# Antibody variants against UPF0235 protein ENI37_04780

The target is UPF0235 protein ENI37_04780 from Chloroflexota: MKGLRVTEAEDGCTFGVHVVPRSRRDTVVGLYGEALKVRLAAPPVEGKANRALRVFLAGRLGVTVGAVEIISGHASRHKIVHVTGVQTAQVHALLSDEHR

The starting antibody Fv, numbered sequentially along each chain: VH: QVQLQESGPGLVKPSETLSLTCTVSGGSISSGAALWGWIRQPPGKGLEWIGSIYASGSTRYNPSLKSRVTISVDTSKNQFSLKMNSMTAADTAVYYCARGDVLTQIPSGYYLRYYFDYWGQGTLVTVSS VL: QSALTQPPSVSGAPGQRVAISCTGSSASFSSRSDFHWYQQLPRTAPKLLIYGKSNRPSGVPDRFSGSQSGTSASLVITGLQPEDEADYFCQSTAVTVRVLVFGTGTKVTVL

Predicted complex (target, then binder):
Amino acid sequence: MKGLRVTEAEDGCTFGVHVVPRSRRDTVVGLYGEALKVRLAAPPVEGKANRALRVFLAGRLGVTVGAVEIISGHASRHKIVHVTGVQTAQVHALLSDEHR
Amino acid sequence: QVQLQESGPGLVKPSETLSLTCTVSGGSISSGAALWGWIRQPPGKGLEWIGSIYASGSTRYNPSLKSRVTISVDTSKNQFSLKMNSMTAADTAVYYCARGDVLTQIPSGYYLRYYFDYWGQGTLVTVSS
Amino acid sequence: QSALTQPPSVSGAPGQRVAISCTGSSASFSSRSDFHWYQQLPRTAPKLLIYGKSNRPSGVPDRFSGSQSGTSASLVITGLQPEDEADYFCQSTAVTVRVLVFGTGTKVTVL
């Protein structure tokens, strides 16, 4: 019913991410509520998992790592991220199996 | 109420590095979606944004200053810091640290505004031989 | 590089209305980027006056109002008081370079 909740902000898009650390690889696995569910190989050490998330999303969205900001939840599995220079359609495309 | 206080040297020699610390009290630097910024104002002139940091370590910098600026956060000390290399007389200014409460959750999603609702009192930094 | 242009000064007598414009180019700014306003009394730090186009923080009198159309914003002070004599700065985000930009500043003089 509900999909990924994506908001256009001043210079990009803001959305929730639910992180599952200690996985085999970095991948989008679907939704967690209205948030993007992402597995990361990185351990659940907040600095490493946060960097891994930023690198992963930057690669998938075709932006620099600096364009991906964790604006809330730096010590939490549920994070809010802002990505500069993307449109809502690009963020929704992260759920596509062909681009995971 | 959140309060911010700048600390550091008031005098810096040309070519040396400025190091400033902002101590946050009355609230946690890690809570919510607060943006922590450095802004400067040369005497008698306007405001210039230097850069900002989230508790996560995510940063943005003014491109005109980026090559010589580093902003860092220490959540255990409830502080964030500015280092600016290669200081010149043109860098003489009052330096402010500031906080913005930039995220509002609304029924349609997340609303993000980049503004500063709390400011330190400022510290004058003079660059002189 | 990216600028938010304000008039250098405006003046009014006590009780009058003054308006301060703030203009950014559509090449650098977006109508989706909110404009904010700060008051700076002499020898003090800036204080948030208006955020998100038109919102007043608690403690800001309702004689201060903000509005935005496209990449231009206006701060209006009605019922001008002697204590309103200050510098006023707008601020927004220059989206093409991801820079927070303060306006050039306006000195309000109460006659």

All structures and binding effects below are computed predictions, not measurements.

## Mutant 1

The predicted effect on binding of glutamine in place of heavy-chain Ser30, leucine in place of heavy-chain Tyr54 and leucine in place of light-chain Arg98 is strongly negative. No reliable pose emerges. In the baseline, Tyr54 rests against target Glu69 and Ile71, while Arg98 salt-bridges Glu69 and hydrogen-bonds to target Thr84 and the Gly66 backbone. Leucine cannot make those polar links, a possible cause.

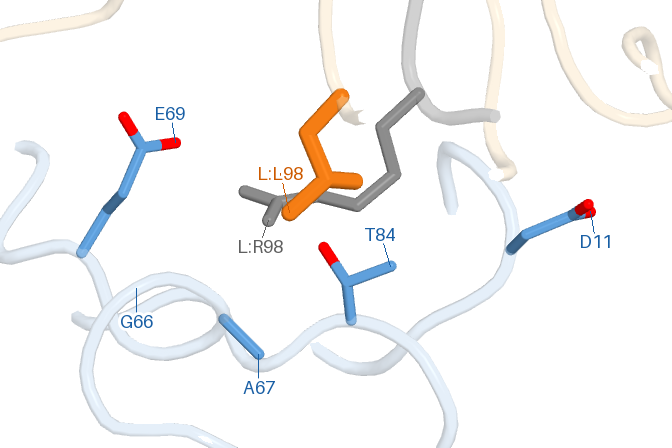
Leucine in place of light-chain Arg98 near target Glu69 and Thr84, with the old side chain gray, the new orange and target residues blue. The close-ups each come from a single predicted structure, whose polar contacts are dashed; only those that persist from model to model count as bonds in the text.

## Mutant 2

As for leucine in place of heavy-chain Gly32, isoleucine in place of heavy-chain Pro107 and serine in place of light-chain Thr93, the antibody is predicted to bind much worse. Its placement becomes uncertain. The baseline's Pro107 backbone hydrogen-bonds to target Arg5, and Thr93 to target Glu10. Replacing glycine and proline may reshape CDR-H1 and CDR-H3.

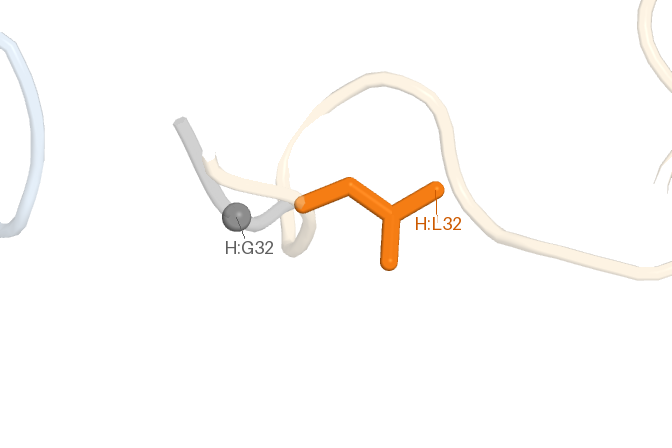
Leucine in place of heavy-chain Gly32, with no target residue close enough to draw.

## Mutant 3

Here the heavy chain gets glycine in place of Ser58 and tyrosine in place of Leu103. Predicted binding is sharply diminished, with no dependable pose. Glycine lacks the hydroxyl of Ser58, which hydrogen-bonds to the target's Ile70 backbone, and tyrosine may be too bulky where Leu103 meets target Ile80.

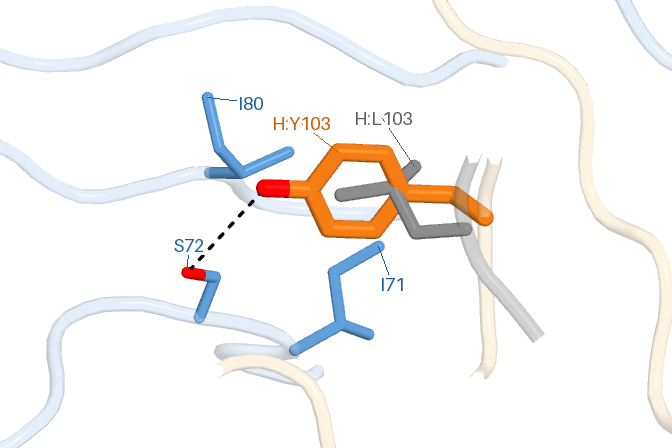
Tyrosine in place of heavy-chain Leu103 near target Ile71, Ser72 and Ile80.

## Mutant 4

The modeled complex suggests that proline in place of heavy-chain Leu112, arginine in place of heavy-chain Tyr114 and asparagine in place of light-chain Thr93 loosen binding versus the baseline. Arg114 gains salt bridges to target Glu10 and Glu69 but lacks tyrosine's hydrogen bond to target His82. Asn93 keeps the bond to Glu10.

Pro112, however, leaves target Ile71 and His82 for Ala9 and Glu10, and heavy-chain Arg60 loses its salt bridge to target Asp11. These losses may outweigh the new charge pairing.

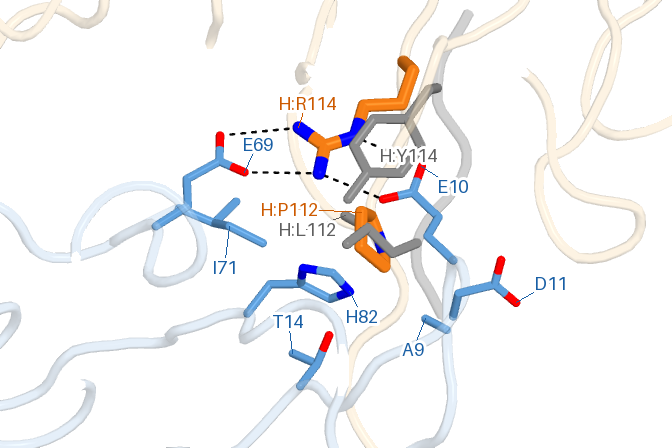
Proline in place of heavy-chain Leu112 and arginine in place of Tyr114, near target Glu10, Glu69 and His82.

## Mutant 5

With glycine in place of heavy-chain Tyr54 and tyrosine in place of heavy-chain Arg60, the predicted bond with the target is far weaker than in the baseline. The model cannot settle on a complex. These CDR-H2 swaps remove both the ring against target Ile71 and the charge paired with target Asp11 and Glu69; either could matter.

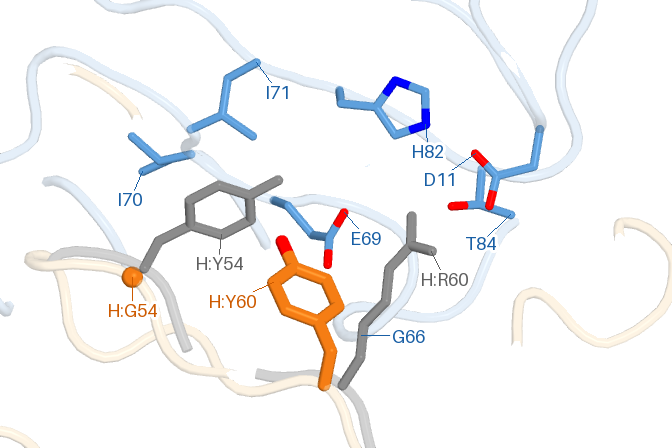
Glycine in place of heavy-chain Tyr54 and tyrosine in place of Arg60, overlaid on the baseline pose near target Asp11, Glu69 and Ile71.

## Mutant 6

The effect of aspartate in place of Ser30, lysine in place of Arg60 and proline in place of Gly109, all heavy-chain, is a steep drop in predicted binding. No trustworthy pose remains. Ser30 and Gly109 only graze the target. Lysine keeps the charge but may not span target Asp11 and Glu69 as arginine's forked tip does, and proline could distort CDR-H3.

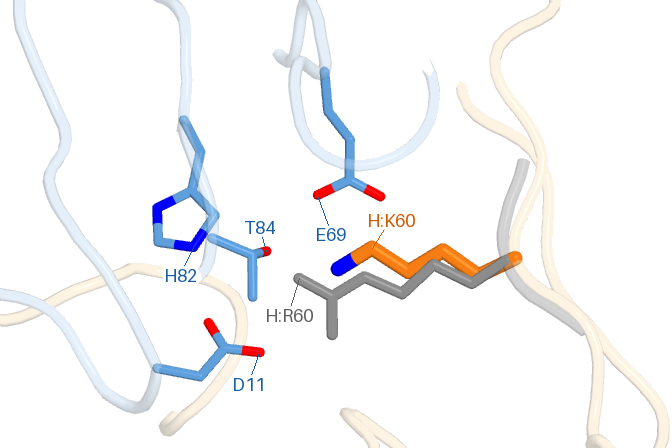
Lysine in place of heavy-chain Arg60, overlaid on the baseline pose near target Asp11 and Glu69.

## Mutant 7

As for leucine in place of heavy-chain Gly32, alanine in place of heavy-chain Gly109 and glutamate in place of light-chain Thr93, expected binding ends up far worse. Docking is unresolved. Glutamate puts a negative charge where threonine hydrogen-bonds to target Glu10, so repulsion is plausible, though the lost glycines could also contribute.

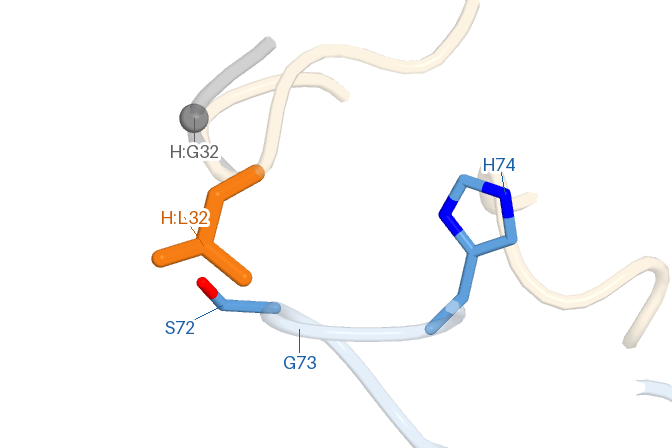
Leucine in place of heavy-chain Gly32, overlaid on the baseline pose near target Ser72, Gly73 and His74.

## Mutant 8

Here the heavy chain takes leucine in place of Ala33, asparagine in place of Arg60 and isoleucine in place of Leu103. Modeled binding is greatly diminished, without a credible pose. Short, neutral asparagine cannot reproduce the salt bridges to target Asp11 and Glu69. The other swaps alter side-chain shape near target Ile71 and Ile80.

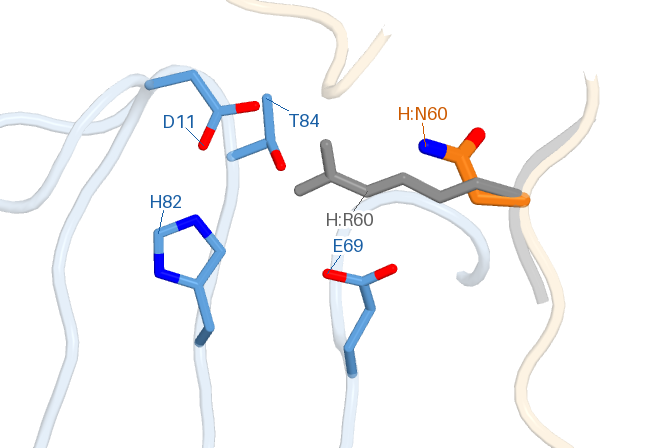
Asparagine in place of heavy-chain Arg60, overlaid on the baseline pose near target Asp11 and Glu69.

## Mutant 9

Modeling suggests that leucine in place of light-chain Thr93 and valine in place of light-chain Arg98 loosen binding drastically. The antibody finds no definite position. Both CDR-L3 swaps put hydrocarbon where polar groups engage target Glu10 and Glu69, probably a poor match for those acids.

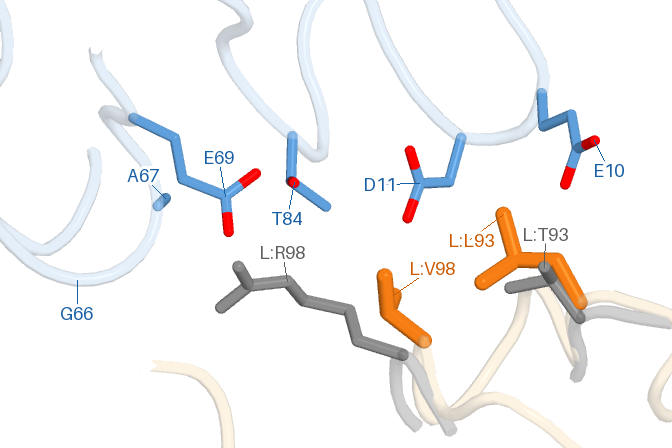
Leucine in place of light-chain Thr93 and valine in place of Arg98, overlaid on the baseline pose near target Glu10, Glu69 and Thr84.

## Mutant 10

In the mutant with glutamine in place of heavy-chain Arg60 and lysine in place of light-chain Arg32, computed binding is much weaker than in the baseline. The pose is unreliable. Glutamine forfeits the salt bridges to target Asp11 and Glu69. Lysine could in principle keep Arg32's bridge to target Glu8, so suspicion leans toward the glutamine.

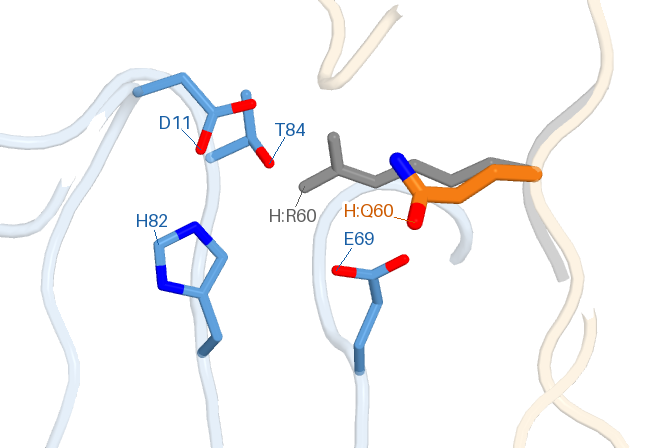
Glutamine in place of heavy-chain Arg60, overlaid on the baseline pose near target Asp11 and Glu69.

## Mutant 11

The predicted effect of leucine in place of heavy-chain Arg60 and glutamate in place of heavy-chain Tyr110 is severely negative. No convincing complex forms. The baseline's Tyr110 lies against target Thr14, Phe15 and Ile80. Losing that ring while making the antibody more negative likely suits this acidic face badly.

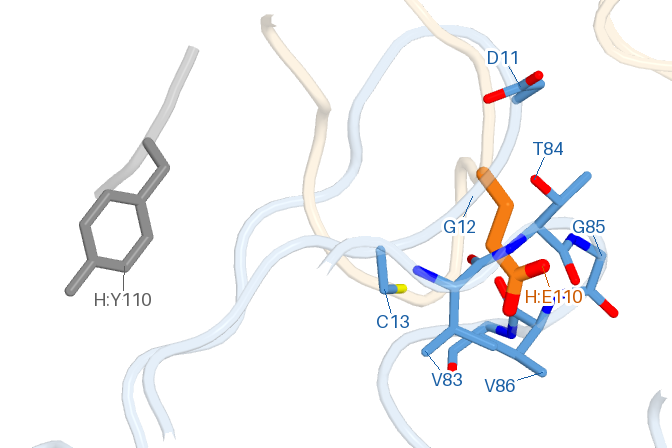
Glutamate in place of heavy-chain Tyr110, overlaid on the baseline pose near target Asp11, Cys13 and Thr84.

## Mutant 12

As for tyrosine in place of light-chain Val95 and aspartate in place of light-chain Val97, the antibody is predicted to bind better. Val95 only brushes target Glu10 and Asp11, whereas the larger tyrosine settles against Asp11. Position 97 has no lasting target contact before or after.

Elsewhere, heavy-chain Tyr54 gains a hydrogen bond to target Glu69, and heavy-chain Ser56 switches its bond from the target's Ile70 backbone to His74. Neither swap can be credited alone, and both enter the baseline.

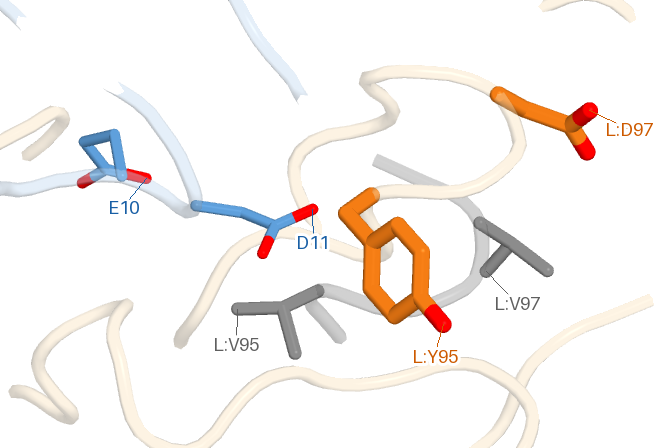
Tyrosine in place of light-chain Val95 and aspartate in place of Val97, with target Glu10 and Asp11.

## Mutant 13

Here the heavy chain carries tyrosine in place of Ser108, phenylalanine in place of Leu112 and glutamine in place of Tyr114. Predicted binding is heavily diminished, and the pose is in doubt. In the new baseline, Leu112 nestles against target Glu10, Ile71 and His82, and Tyr114 hydrogen-bonds to target Glu69. Phenylalanine may crowd that spot, and glutamine may not reach as far as tyrosine.

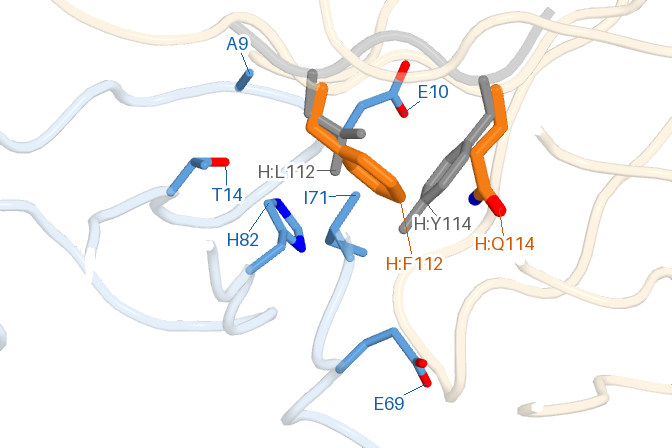
Phenylalanine in place of heavy-chain Leu112 and glutamine in place of Tyr114, near target Glu10, Ile71 and His82.

## Mutant 14

The modeled complex suggests that arginine in place of heavy-chain Tyr114, valine in place of light-chain Tyr95 and serine in place of light-chain Thr96 tighten binding versus the baseline. Arg114 keeps the backbone hydrogen bond to target Glu10, adds salt bridges to target Glu10, Asp11 and Glu69, and hydrogen-bonds to target His82. The restored Val95 still touches Asp11, so a ring is unnecessary for that contact. Ser96, like the threonine, makes no steady contact.

Charge pairing is the likeliest explanation, although mutant 4 shows that this arginine does not guarantee a gain; here Leu112 and light-chain Thr93 are intact. This mutant becomes the baseline.

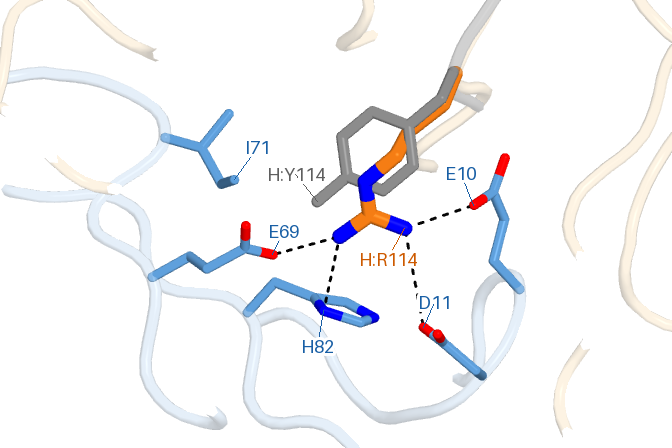
Arginine in place of heavy-chain Tyr114 among target Glu10, Asp11, Glu69 and His82.

## Mutant 15

With tryptophan in place of Tyr54, tyrosine in place of Gly109 and asparagine in place of Tyr110, all heavy-chain, the predicted bond is far weaker than in the baseline. No clear binding mode appears. Tryptophan may fit poorly against target Glu69 and Ile71, and asparagine offers target Ile80 little of tyrosine's nonpolar surface.

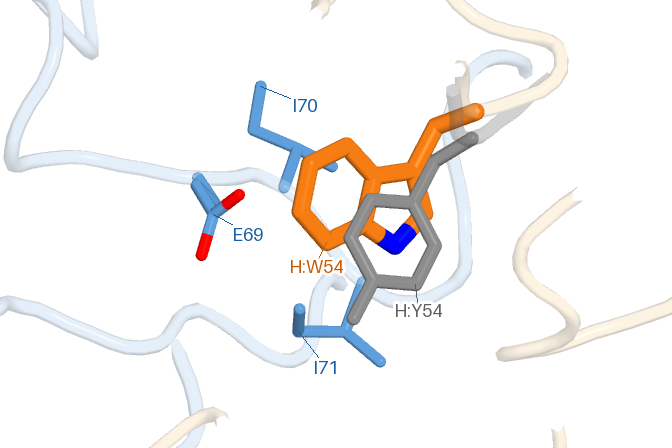
Tryptophan in place of heavy-chain Tyr54, overlaid on the baseline pose near target Glu69, Ile70 and Ile71.

## Mutant 16

The computed effect on binding of methionine in place of heavy-chain Leu103 and asparagine in place of heavy-chain Arg113 is strongly negative. Methionine keeps leucine's contacts with target Ile71 and Ile80. Asn113 loses a faint touch on target Glu10, and neighboring Arg114 loses its hydrogen bond to target His82. These small changes hardly explain the drop, though less positive charge may contribute.

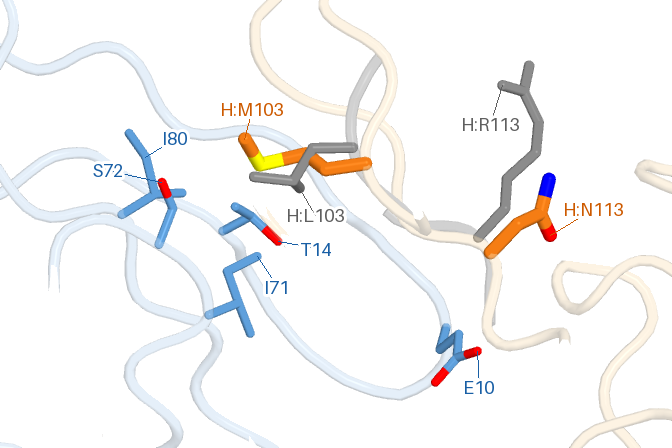
Methionine in place of heavy-chain Leu103 and asparagine in place of Arg113, near target Glu10, Ile71 and Ile80.

## Mutant 17

As for leucine in place of heavy-chain Gly109, histidine in place of heavy-chain Arg114 and histidine in place of light-chain Arg32, predicted binding ends up much worse. The pose cannot be trusted. Histidine is shorter and mostly neutral, so it probably cannot sustain the arginines' salt bridges to target Glu8, Glu10, Asp11 and Glu69.

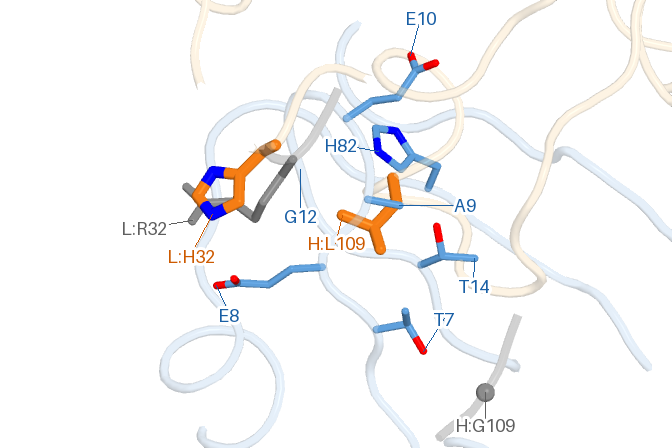
Histidine in place of light-chain Arg32 and leucine in place of heavy-chain Gly109, overlaid on the baseline pose near target Thr7, Glu8 and Glu10.

## Mutant 18

Here the swaps are leucine in place of heavy-chain Tyr110 and leucine in place of light-chain Arg98. Predicted binding is greatly diminished. The leucines preserve contact with target Ile80 and Thr84, respectively, and Leu110 adds a backbone hydrogen bond to target Thr7. However, heavy-chain Arg60 loses its bridge to target Asp11, and heavy-chain Arg114 loses its packing and backbone bond with target Glu10. The harm may therefore be indirect.

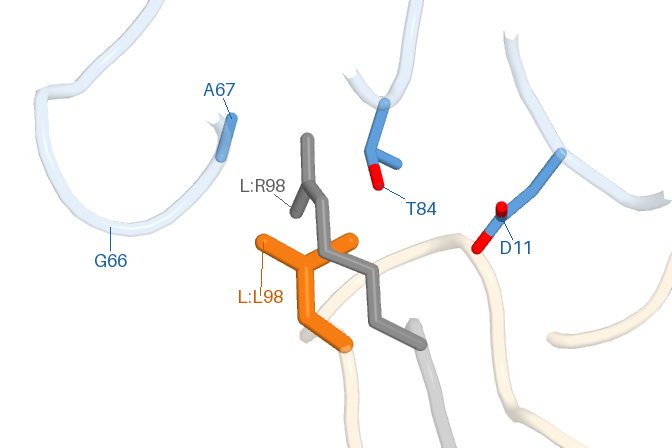
Leucine in place of light-chain Arg98 near target Asp11, Gly66 and Thr84.

## What the target wants

The best design is mutant 14, predicted to bind far better than the start, with a confidently modeled interface. It carries arginine in place of heavy-chain Tyr114, serine in place of light-chain Thr96 and aspartate in place of light-chain Val97.

Its sequence is: VH: QVQLQESGPGLVKPSETLSLTCTVSGGSISSGAALWGWIRQPPGKGLEWIGSIYASGSTRYNPSLKSRVTISVDTSKNQFSLKMNSMTAADTAVYYCARGDVLTQIPSGYYLRRYFDYWGQGTLVTVSS VL: QSALTQPPSVSGAPGQRVAISCTGSSASFSSRSDFHWYQQLPRTAPKLLIYGKSNRPSGVPDRFSGSQSGTSASLVITGLQPEDEADYFCQSTAVSDRVLVFGTGTKVTVL

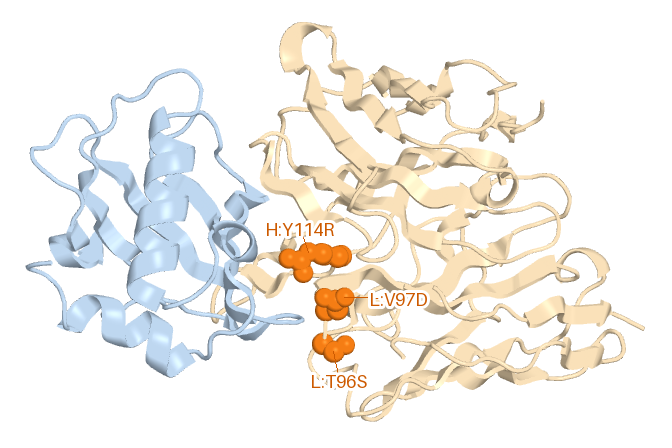
The final complex, target pale blue and antibody pale orange, with side chains that differ from the start as orange spheres.

Above all, the predictions favor arginines facing the target's acids: heavy-chain Arg114 at Glu10, Asp11 and Glu69, heavy-chain Arg60 at Asp11 and Glu69, and light-chain Arg32 at Glu8. They also favor keeping light-chain Arg98 beside target Thr84, and small hydroxyl side chains at heavy-chain 56 and 58 for the target's Ile70 backbone and at light-chain 93 for target Glu10. Heavy-chain Tyr54, Leu103, Tyr110 and Leu112 supply the aromatic and aliphatic surface against target Ile71, Ile80 and His82.

The predictions argue against removing those arginines, adding an acid at light-chain 93 or heavy-chain 110, reshaping the packing residues, or replacing heavy-chain Gly32 and Gly109. Every mutant combines swaps, so these single-position preferences remain inferences.